# Side-chain replacements in a minibinder against archaeal translation initiation factor 1A

The starting design was a helical minibinder of 69 residues, modelled against translation initiation factor 1A from Archaea.

Target sequence: MPRRKKHGDSGPKKIRIARARNGEVYGVVLRMLGNSRLKVYCFDGKVRNARIRGKLVKRMWIREEDVVIVSPWEFQDDKADIVYRYTRSQVSWLQRKGYIPHNYLEEMFDQL

Starting binder sequence: SFLREAAERFRRYETFEEAEAAFKAFAAELDRRGGGDGDEVDEIFYELKDYYDELAREYRRRERARRRQ

Predicted complex (target, then binder):
Amino acid sequence: MPRRKKHGDSGPKKIRIARARNGEVYGVVLRMLGNSRLKVYCFDGKVRNARIRGKLVKRMWIREEDVVIVSPWEFQDDKADIVYRYTRSQVSWLQRKGYIPHNYLEEMFDQL
Amino acid sequence: SFLREAAERFRRYETFEEAEAAFKAFAAELDRRGGGDGDEVDEIFYELKDYYDELAREYRRRERARRRQ
Repeated sequence: MPRRKKHGDSGPKKIRIARARNGEVYGVVLRMLGNSRLKVYCFDGKVRNARIRGKLVKRMWIREEDVVIVSPWEFQDDKADIVYRYTRSQVSWLQRKGYIPHNYLEEMFDQL
Repeated sequence: SFLREAAERFRRYETFEEAEAAFKAFAAELDRRGGGDGDEVDEIFYELKDYYDELAREYRRRERARRRQ
């Protein structure tokens, strides 16, 4: 039962899942663009420019190769907001359950 | 401001579907005129996204108020 939405939340629940009903998609960070902007290869096959909203900047330490959830913008699908960042153990879980490709790093390097 | 004035116009539609369609048409026109990538263009669209979120909240408030009548 997925429950976590944010880094650092201490509740007893499970790993945050992308909400398809809200248009959320998983992706891997290709590049840091500066000014809280990232280039993300999303596993729907699109590369998007994502932003970290100001209230989350100090709480999300995102690096290249991190797996994230993004929320594509309703009026400009090549842009998105960052919603969540996974730890390495969480990424392993997502791979095992089939939420993201086992070879996502290979896919990422193909975009570089 | 130009973006603020445009955002106010979108609040005058009867339904969110109409307002959203007008917003999307406006955003598409801005994207066409922007002529490419750039930090300054990105900043404009980040502001526009904030207005979009406000618009969606406004129509949700109207819908709740309508249902109470």

All structures were predicted and all outcomes computed from their interfaces, so nothing here was measured.

The binder rested its second and third helices against the target's strands and an adjoining loop. Target Phe75, in that loop, lay among binder Phe23, Lys24, Ala27, Leu48, Lys49 and Tyr52. Along helix 3, Phe45 met target Gln76 and Tyr46 lay against target Arg37, Arg51 and Trp73, while Asp42, Asp50 and Asp53 paired with basic target side chains. Each mutant was built on the best binder so far, called the parent, and compared with it.

## Helices 2 and 3 against the strands and loop

Lys24Ile/Asp42Asn scored far below the starting design. Binder Lys24 had leaned on target Phe75, and Asp42 had formed salt bridges with target Arg37 and Lys79. Asparagine keeps the shape of aspartate without its charge, but the mutant could not be placed reliably, so its contacts were unknown.

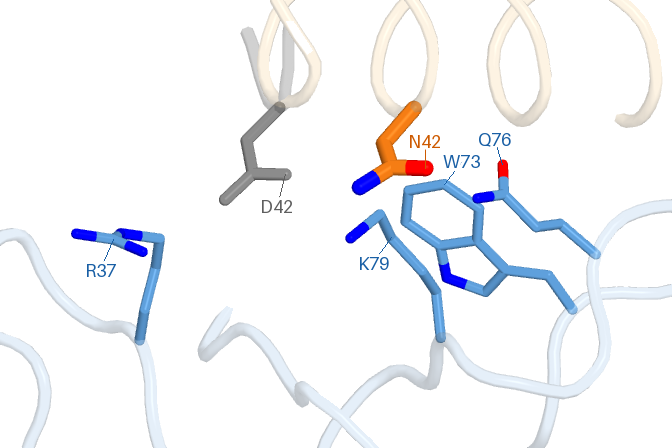
Asp42Asn laid onto the parent's pose, with the old side chain gray, the new one orange, and target Arg37, Trp73, Gln76 and Lys79 blue. Only one of the repeated predictions is pictured each time, with dashes for its possible hydrogen bonds; the text counts only contacts that most of the models share.

Asp31Gln/Leu48Tyr/Asp50Trp gave a large predicted loss. In the parent, Asp31 grazed target Gln76, Leu48 touched target Phe75, and Asp50 paired with target Arg51 and Arg53. No dependable pose emerged, though crowding at the loop and the loss of an acid facing the arginines were both plausible causes.

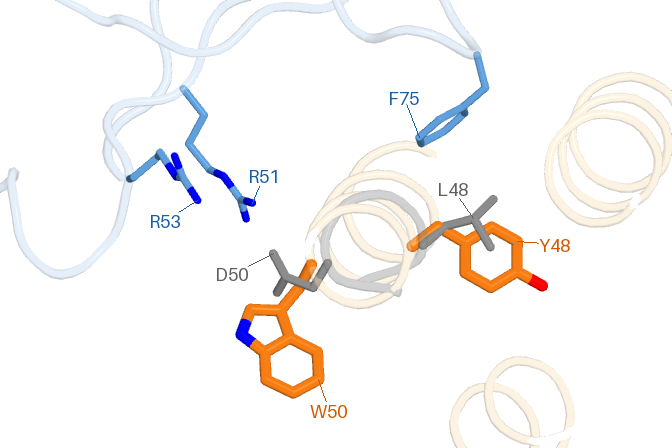
Asp50Trp and Leu48Tyr with target Arg51, Arg53 and Phe75.

For Asp42Trp/Lys49Ser, predicted binding was much weaker. Binder Lys49 had stretched along target Arg51, Trp73 and Phe75 and paired with target Glu74. Serine has no such reach, and tryptophan cannot make the salt bridges of Asp42, but the model was too uncertain to show which mattered.

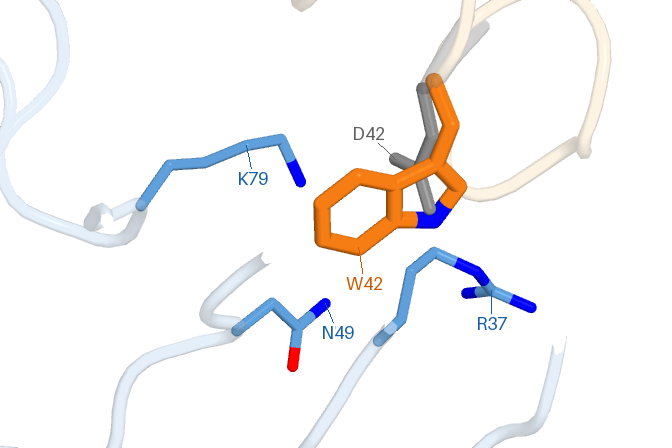
Asp42Trp laid onto the parent's pose, beside target Arg37, Asn49 and Lys79.

Phe45Gly/Asp50Ser/Tyr52Ser ranked far lower. It removed the Phe45 ring from target Gln76, the Tyr52 ring from target Glu74 and Phe75, and the charge facing target Arg51 and Arg53. Lost packing, with glycine's tendency to loosen a helix, may explain why no clear binding mode appeared.

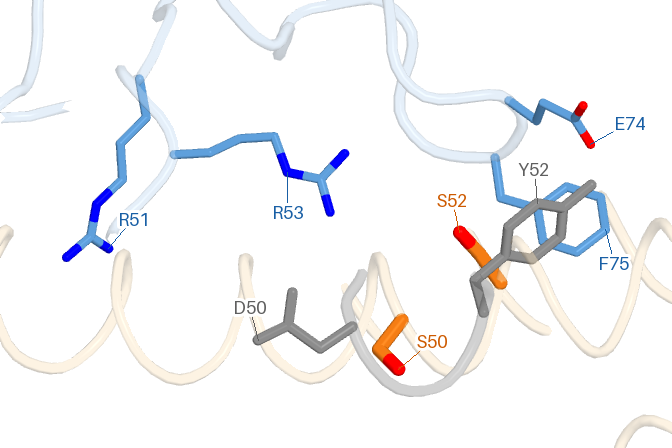
Tyr52Ser and Asp50Ser with target Arg51, Arg53, Glu74 and Phe75.

Lys24Tyr/Leu48Met was predicted to impair binding severely. Both original side chains had bordered target Phe75, one from each helix. A bulky ring and a longer, flexible chain may have fitted that pocket poorly, although the mutant's placement was unresolved.

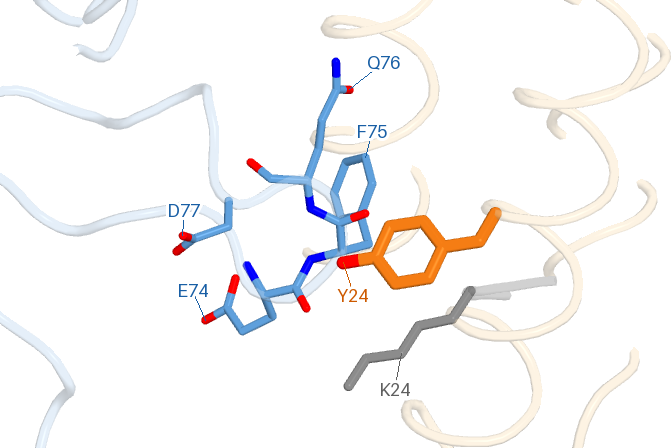
Lys24Tyr laid onto the parent's pose, near target Glu74, Phe75, Gln76 and Asp77.

Ala27Met/Phe45Ile scored below the parent. Binder Ala27 had sat against target Phe75, where methionine may have lacked room, and isoleucine replaced the flat ring beside target Gln76 with a branched chain. Without a trustworthy pose, neither explanation could be checked.

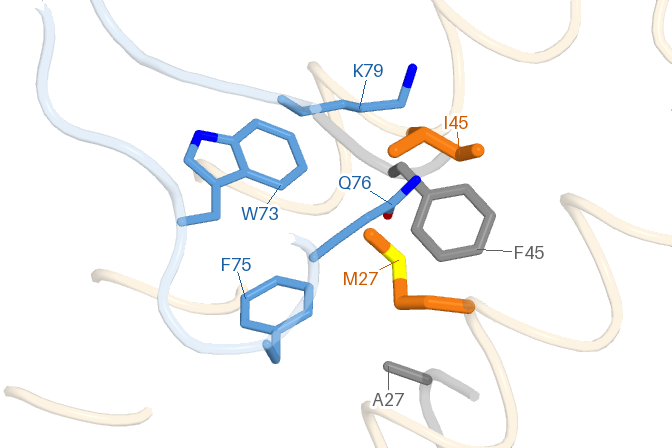
Phe45Ile and Ala27Met with target Trp73, Phe75, Gln76 and Lys79.

Ala21Glu/Tyr46Phe brought a steep predicted loss. Binder Ala21 had made no lasting target contact, and phenylalanine retained the ring that Tyr46 had laid against target Arg37, Arg51 and Trp73. The mutant had no settled pose, and the parent's contacts did not explain the result.

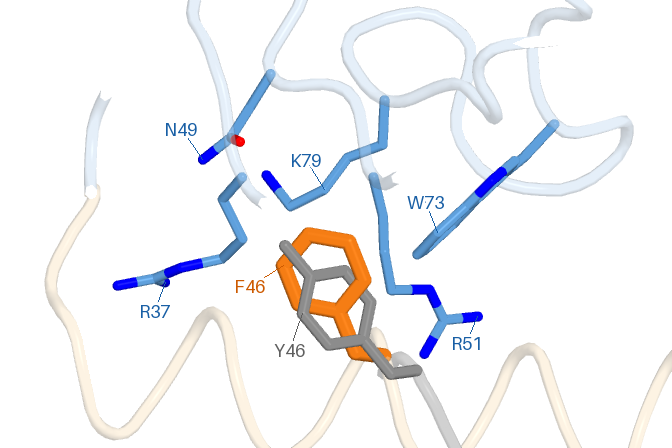
Tyr46Phe with target Arg37, Asn49, Arg51, Trp73 and Lys79.

With Phe23Leu/Tyr52Asn, predicted binding was far weaker. Both binder rings had helped enclose target Phe75, and Tyr52 had also covered target Glu74. The complex was not modelled with confidence, but a short, polar asparagine would probably shelter that loop less well.

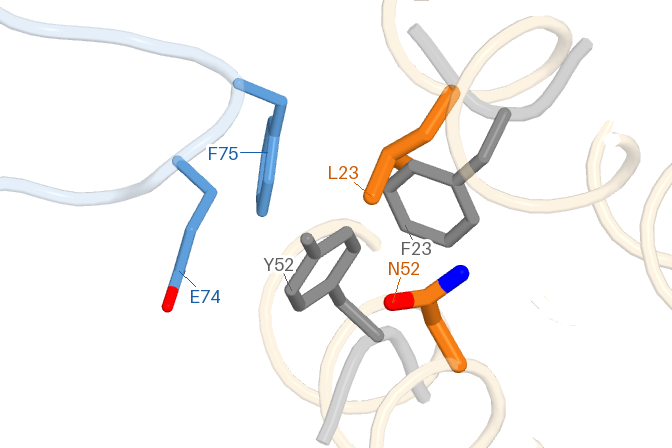
Tyr52Asn and Phe23Leu laid onto the parent's pose, with target Glu74 and Phe75.

## The rim and centre of the binding face

Glu20Leu/Asp39Glu ranked higher and became the parent. Binder Glu20 had only brushed target Glu74, a like charge, whereas Leu20 packed against both Glu74 and Phe75. Binder Asp39 had scarcely reached target Arg37, and the longer Glu39 touched and hydrogen-bonded to target Asn35. Elsewhere, binder Lys49 lost its salt bridge to target Glu74, and binder Asp53 no longer lay close to that acid. Trading an acid for nonpolar cover at the loop probably helped, though the replacements were not tested separately.

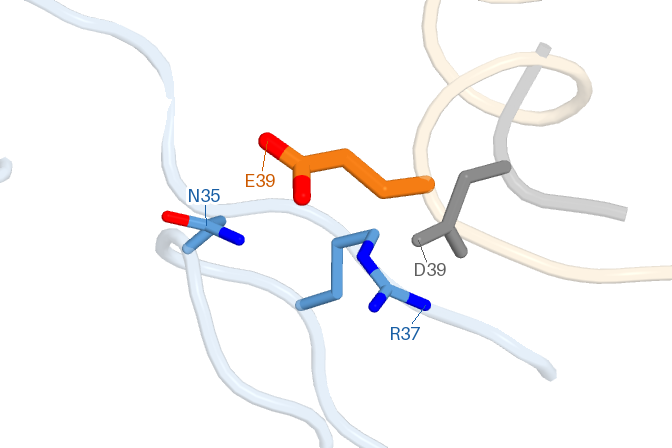
Asp39Glu with target Asn35 and Arg37.

Phe45Tyr/Lys49Phe scored far below the new parent. There, Phe45 fitted against target Trp73, Gln76 and Lys79, while Lys49 lay along target Trp73 and Phe75 and formed a salt bridge with target Asp81. The mutant could not be positioned reliably; the added hydroxyl may have lacked space, and phenylalanine offered the target acid no charge.

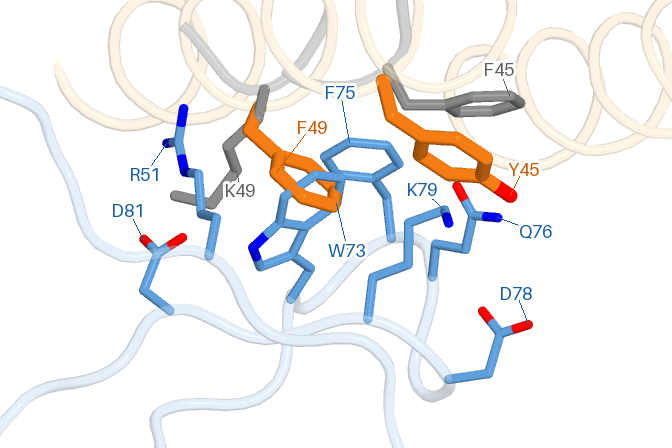
Lys49Phe and Phe45Tyr laid onto the parent's pose, with target Trp73, Phe75, Gln76, Lys79 and Asp81.

Phe45Leu/Lys49Met was predicted to weaken binding greatly. Both new side chains could offer nonpolar surface to target Trp73, but leucine lacks a ring and methionine cannot pair with target Asp81. The pose was uncertain, and the result suggested that hydrophobicity alone was not enough here.

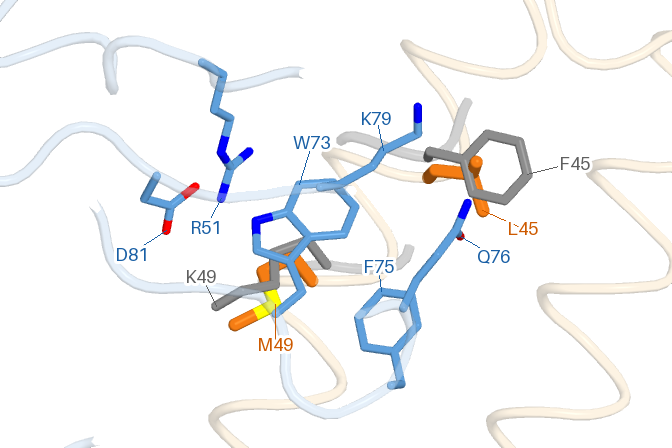
Lys49Met and Phe45Leu with target Trp73, Phe75, Gln76, Lys79 and Asp81.

Phe23Val/Asp42Met/Tyr46Phe gave a predicted gain and was carried forward. Binder Val23 still touched target Phe75. Met42 gave up the aspartate's salt bridges and lay against target Arg37, Asn49 and Lys79. Phe46 kept the tyrosine's packing partners and added a backbone hydrogen bond with target Arg51. In the binder's loop, Asp37 gained a salt bridge to target Lys39 and a backbone hydrogen bond with target Arg37.

Arginine and lysine have long hydrocarbon stems, which may be why methionine suited this basic patch. Tyr46Phe had also been part of a much lower-ranked mutant, a reminder that a combined result does not judge each replacement.

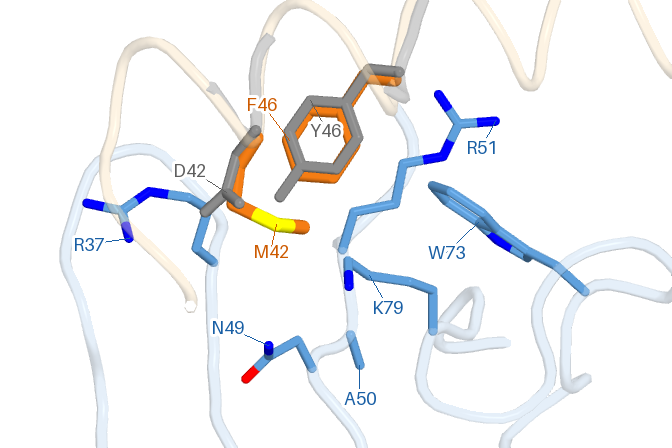
Tyr46Phe and Asp42Met with target Arg37, Asn49, Arg51, Trp73 and Lys79.

Phe45Arg/Leu48Val/Asp50Ser ranked much lower than this parent. Binder Arg45 still touched target Trp73 and Lys79, but lost target Gln76 and put a positive charge beside the lysine. Val48 stayed on target Phe75, while Ser50 lost the salt bridge to target Arg51. The binder shifted, and its Asp37 parted from target Lys39. A poorer charge match to the basic surface likely contributed.

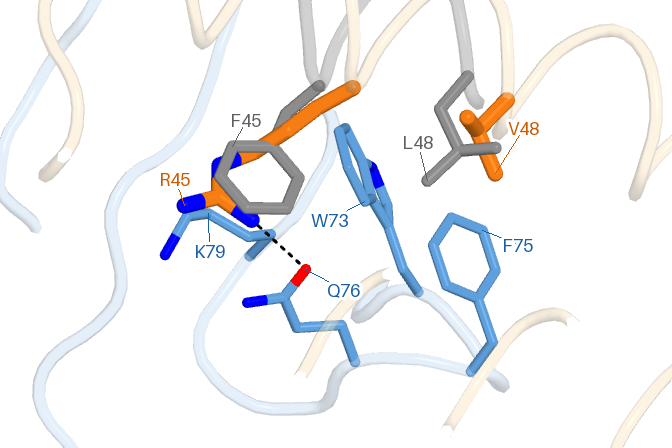
Phe45Arg and Leu48Val with target Trp73, Phe75, Gln76 and Lys79.

## The binder's connecting loop and flanking helices

Gly34Leu/Glu39Pro was predicted to improve binding, and both replacements were kept. Binder position 34 had no steady target contact before or after. Pro39 lost the hydrogen bond to target Asn35 and only skimmed target Arg37, while binder Asp37 exchanged its backbone hydrogen bond with that arginine for packing against target Asn49. These contacts did not explain the gain. One possibility was a steadier backbone, since leucine favors a helix more than glycine does and proline often suits a helix's first turn.

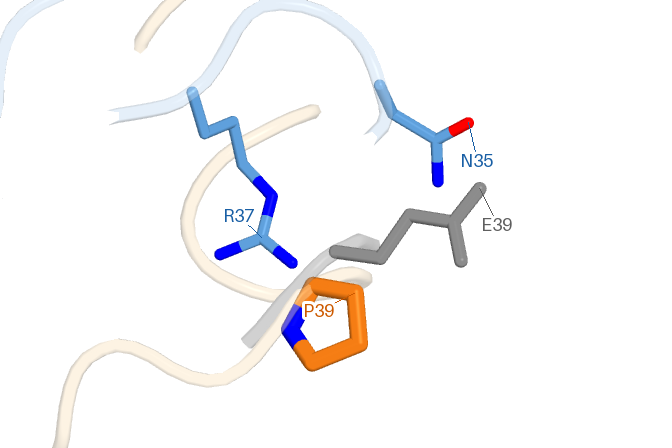
Glu39Pro with target Asn35 and Arg37.

Val23Ile/Asp37Tyr/Lys49Met produced a large predicted loss. Binder Ile23 remained on target Phe75. Tyr37 packed against target Asn49 and Lys79 and made hydrogen bonds with target Asp78 and, through backbone, Arg37, but lost the salt bridge to target Lys39. Met49 lay against target Arg51, Trp73 and Phe75 without pairing with Asp81. The new contacts apparently did not make up for the lost charge pairs.

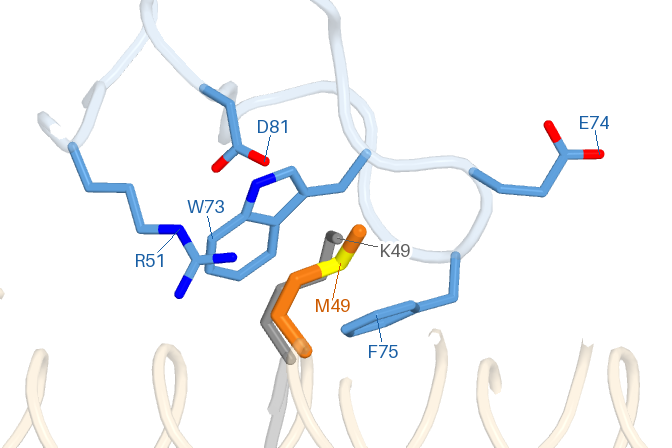
Lys49Met with target Arg51, Trp73, Glu74, Phe75 and Asp81.

Val23Met/Lys49Tyr/Gln69Arg scored far below the parent. Binder Met23 kept contact with target Phe75, and position 69 had no lasting partner in either design. Tyr49 packed against target Arg51, Trp73 and Phe75, but the salt bridge to target Asp81 was gone. Binder Asp50 also lost its pairing with target Arg51, and binder Asp31 its hydrogen bond to target Gln76. Again, packing seemed a poor substitute for these polar links.

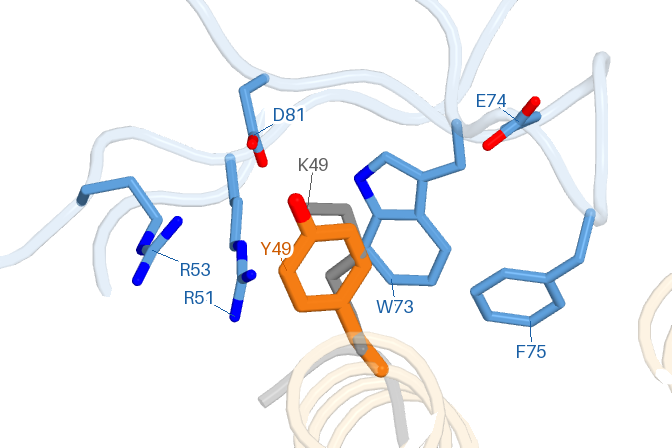
Lys49Tyr with target Arg51, Trp73, Phe75 and Asp81.

For Leu20Glu/Met42Phe/Asp50Gly, predicted binding was much weaker. Binder Phe42 kept methionine's partners and also reached target Arg51 and Trp73. However, Glu20 gave up leucine's packing on the target loop, and Gly50 lost the salt bridge to target Arg51. Binder Glu43 picked up that arginine and binder Lys49 paired with target Glu74, but binder Asp31 and Asp37 lost their salt bridges. Any of the replacements could have contributed to the drop.

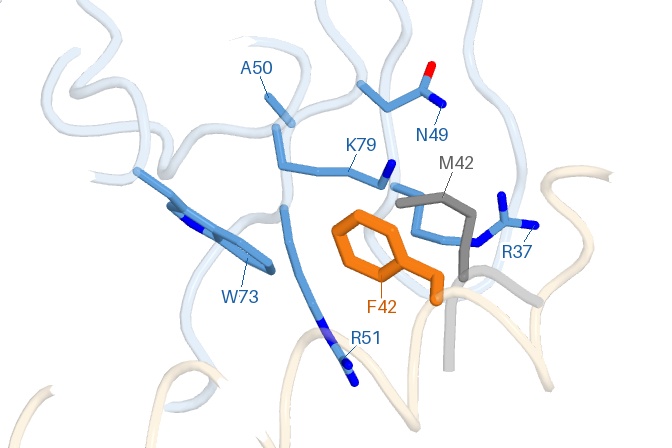
Met42Phe with target Arg37, Asn49, Arg51, Trp73 and Lys79.

## The interface as a whole

The best design was the Gly34Leu/Glu39Pro mutant, which differed from the start by Glu20Leu/Phe23Val/Gly34Leu/Asp39Pro/Asp42Met/Tyr46Phe. It ranked far above the start, and its interface was predicted with confidence.

Final binder sequence: SFLREAAERFRRYETFEEALAAVKAFAAELDRRLGGDGPEVMEIFFELKDYYDELAREYRRRERARRRQ

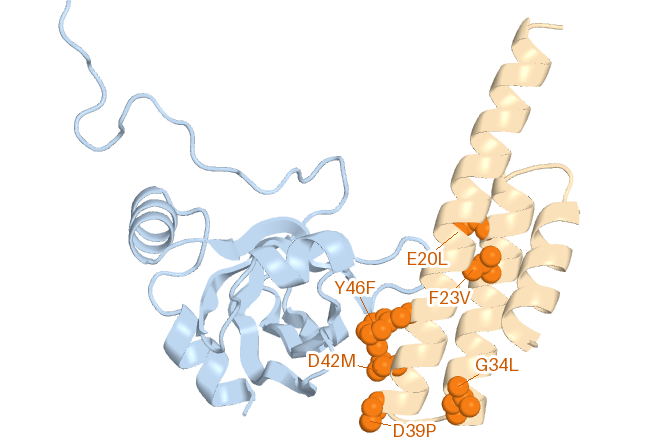
The final complex, with the target pale blue, the binder pale orange, and side chains that differ from the start as orange spheres.

The predictions favored a largely nonpolar enclosure for target Phe75, built from binder Leu20, Val23, Ala27, Leu48 and Tyr52 together with the long chains of Lys24 and Lys49. Over target Trp73 and the neighbouring basic side chains, they favored phenylalanines at binder positions 45 and 46 and a flexible methionine at 42. Around this packing, they favored matched charges: binder Lys49 with target Asp81, and binder Asp31, Asp37 and Asp50 with target Lys79, Lys39 and Arg51, respectively.

Every mutant that replaced binder Phe45, Leu48, Lys49, Asp50 or Tyr52 ranked lower, although each carried other changes too. On that evidence, the predictions favored keeping those residues, and avoiding an acid at binder position 20, a positive charge at 45, or an uncharged side chain at 49, even one that packed well.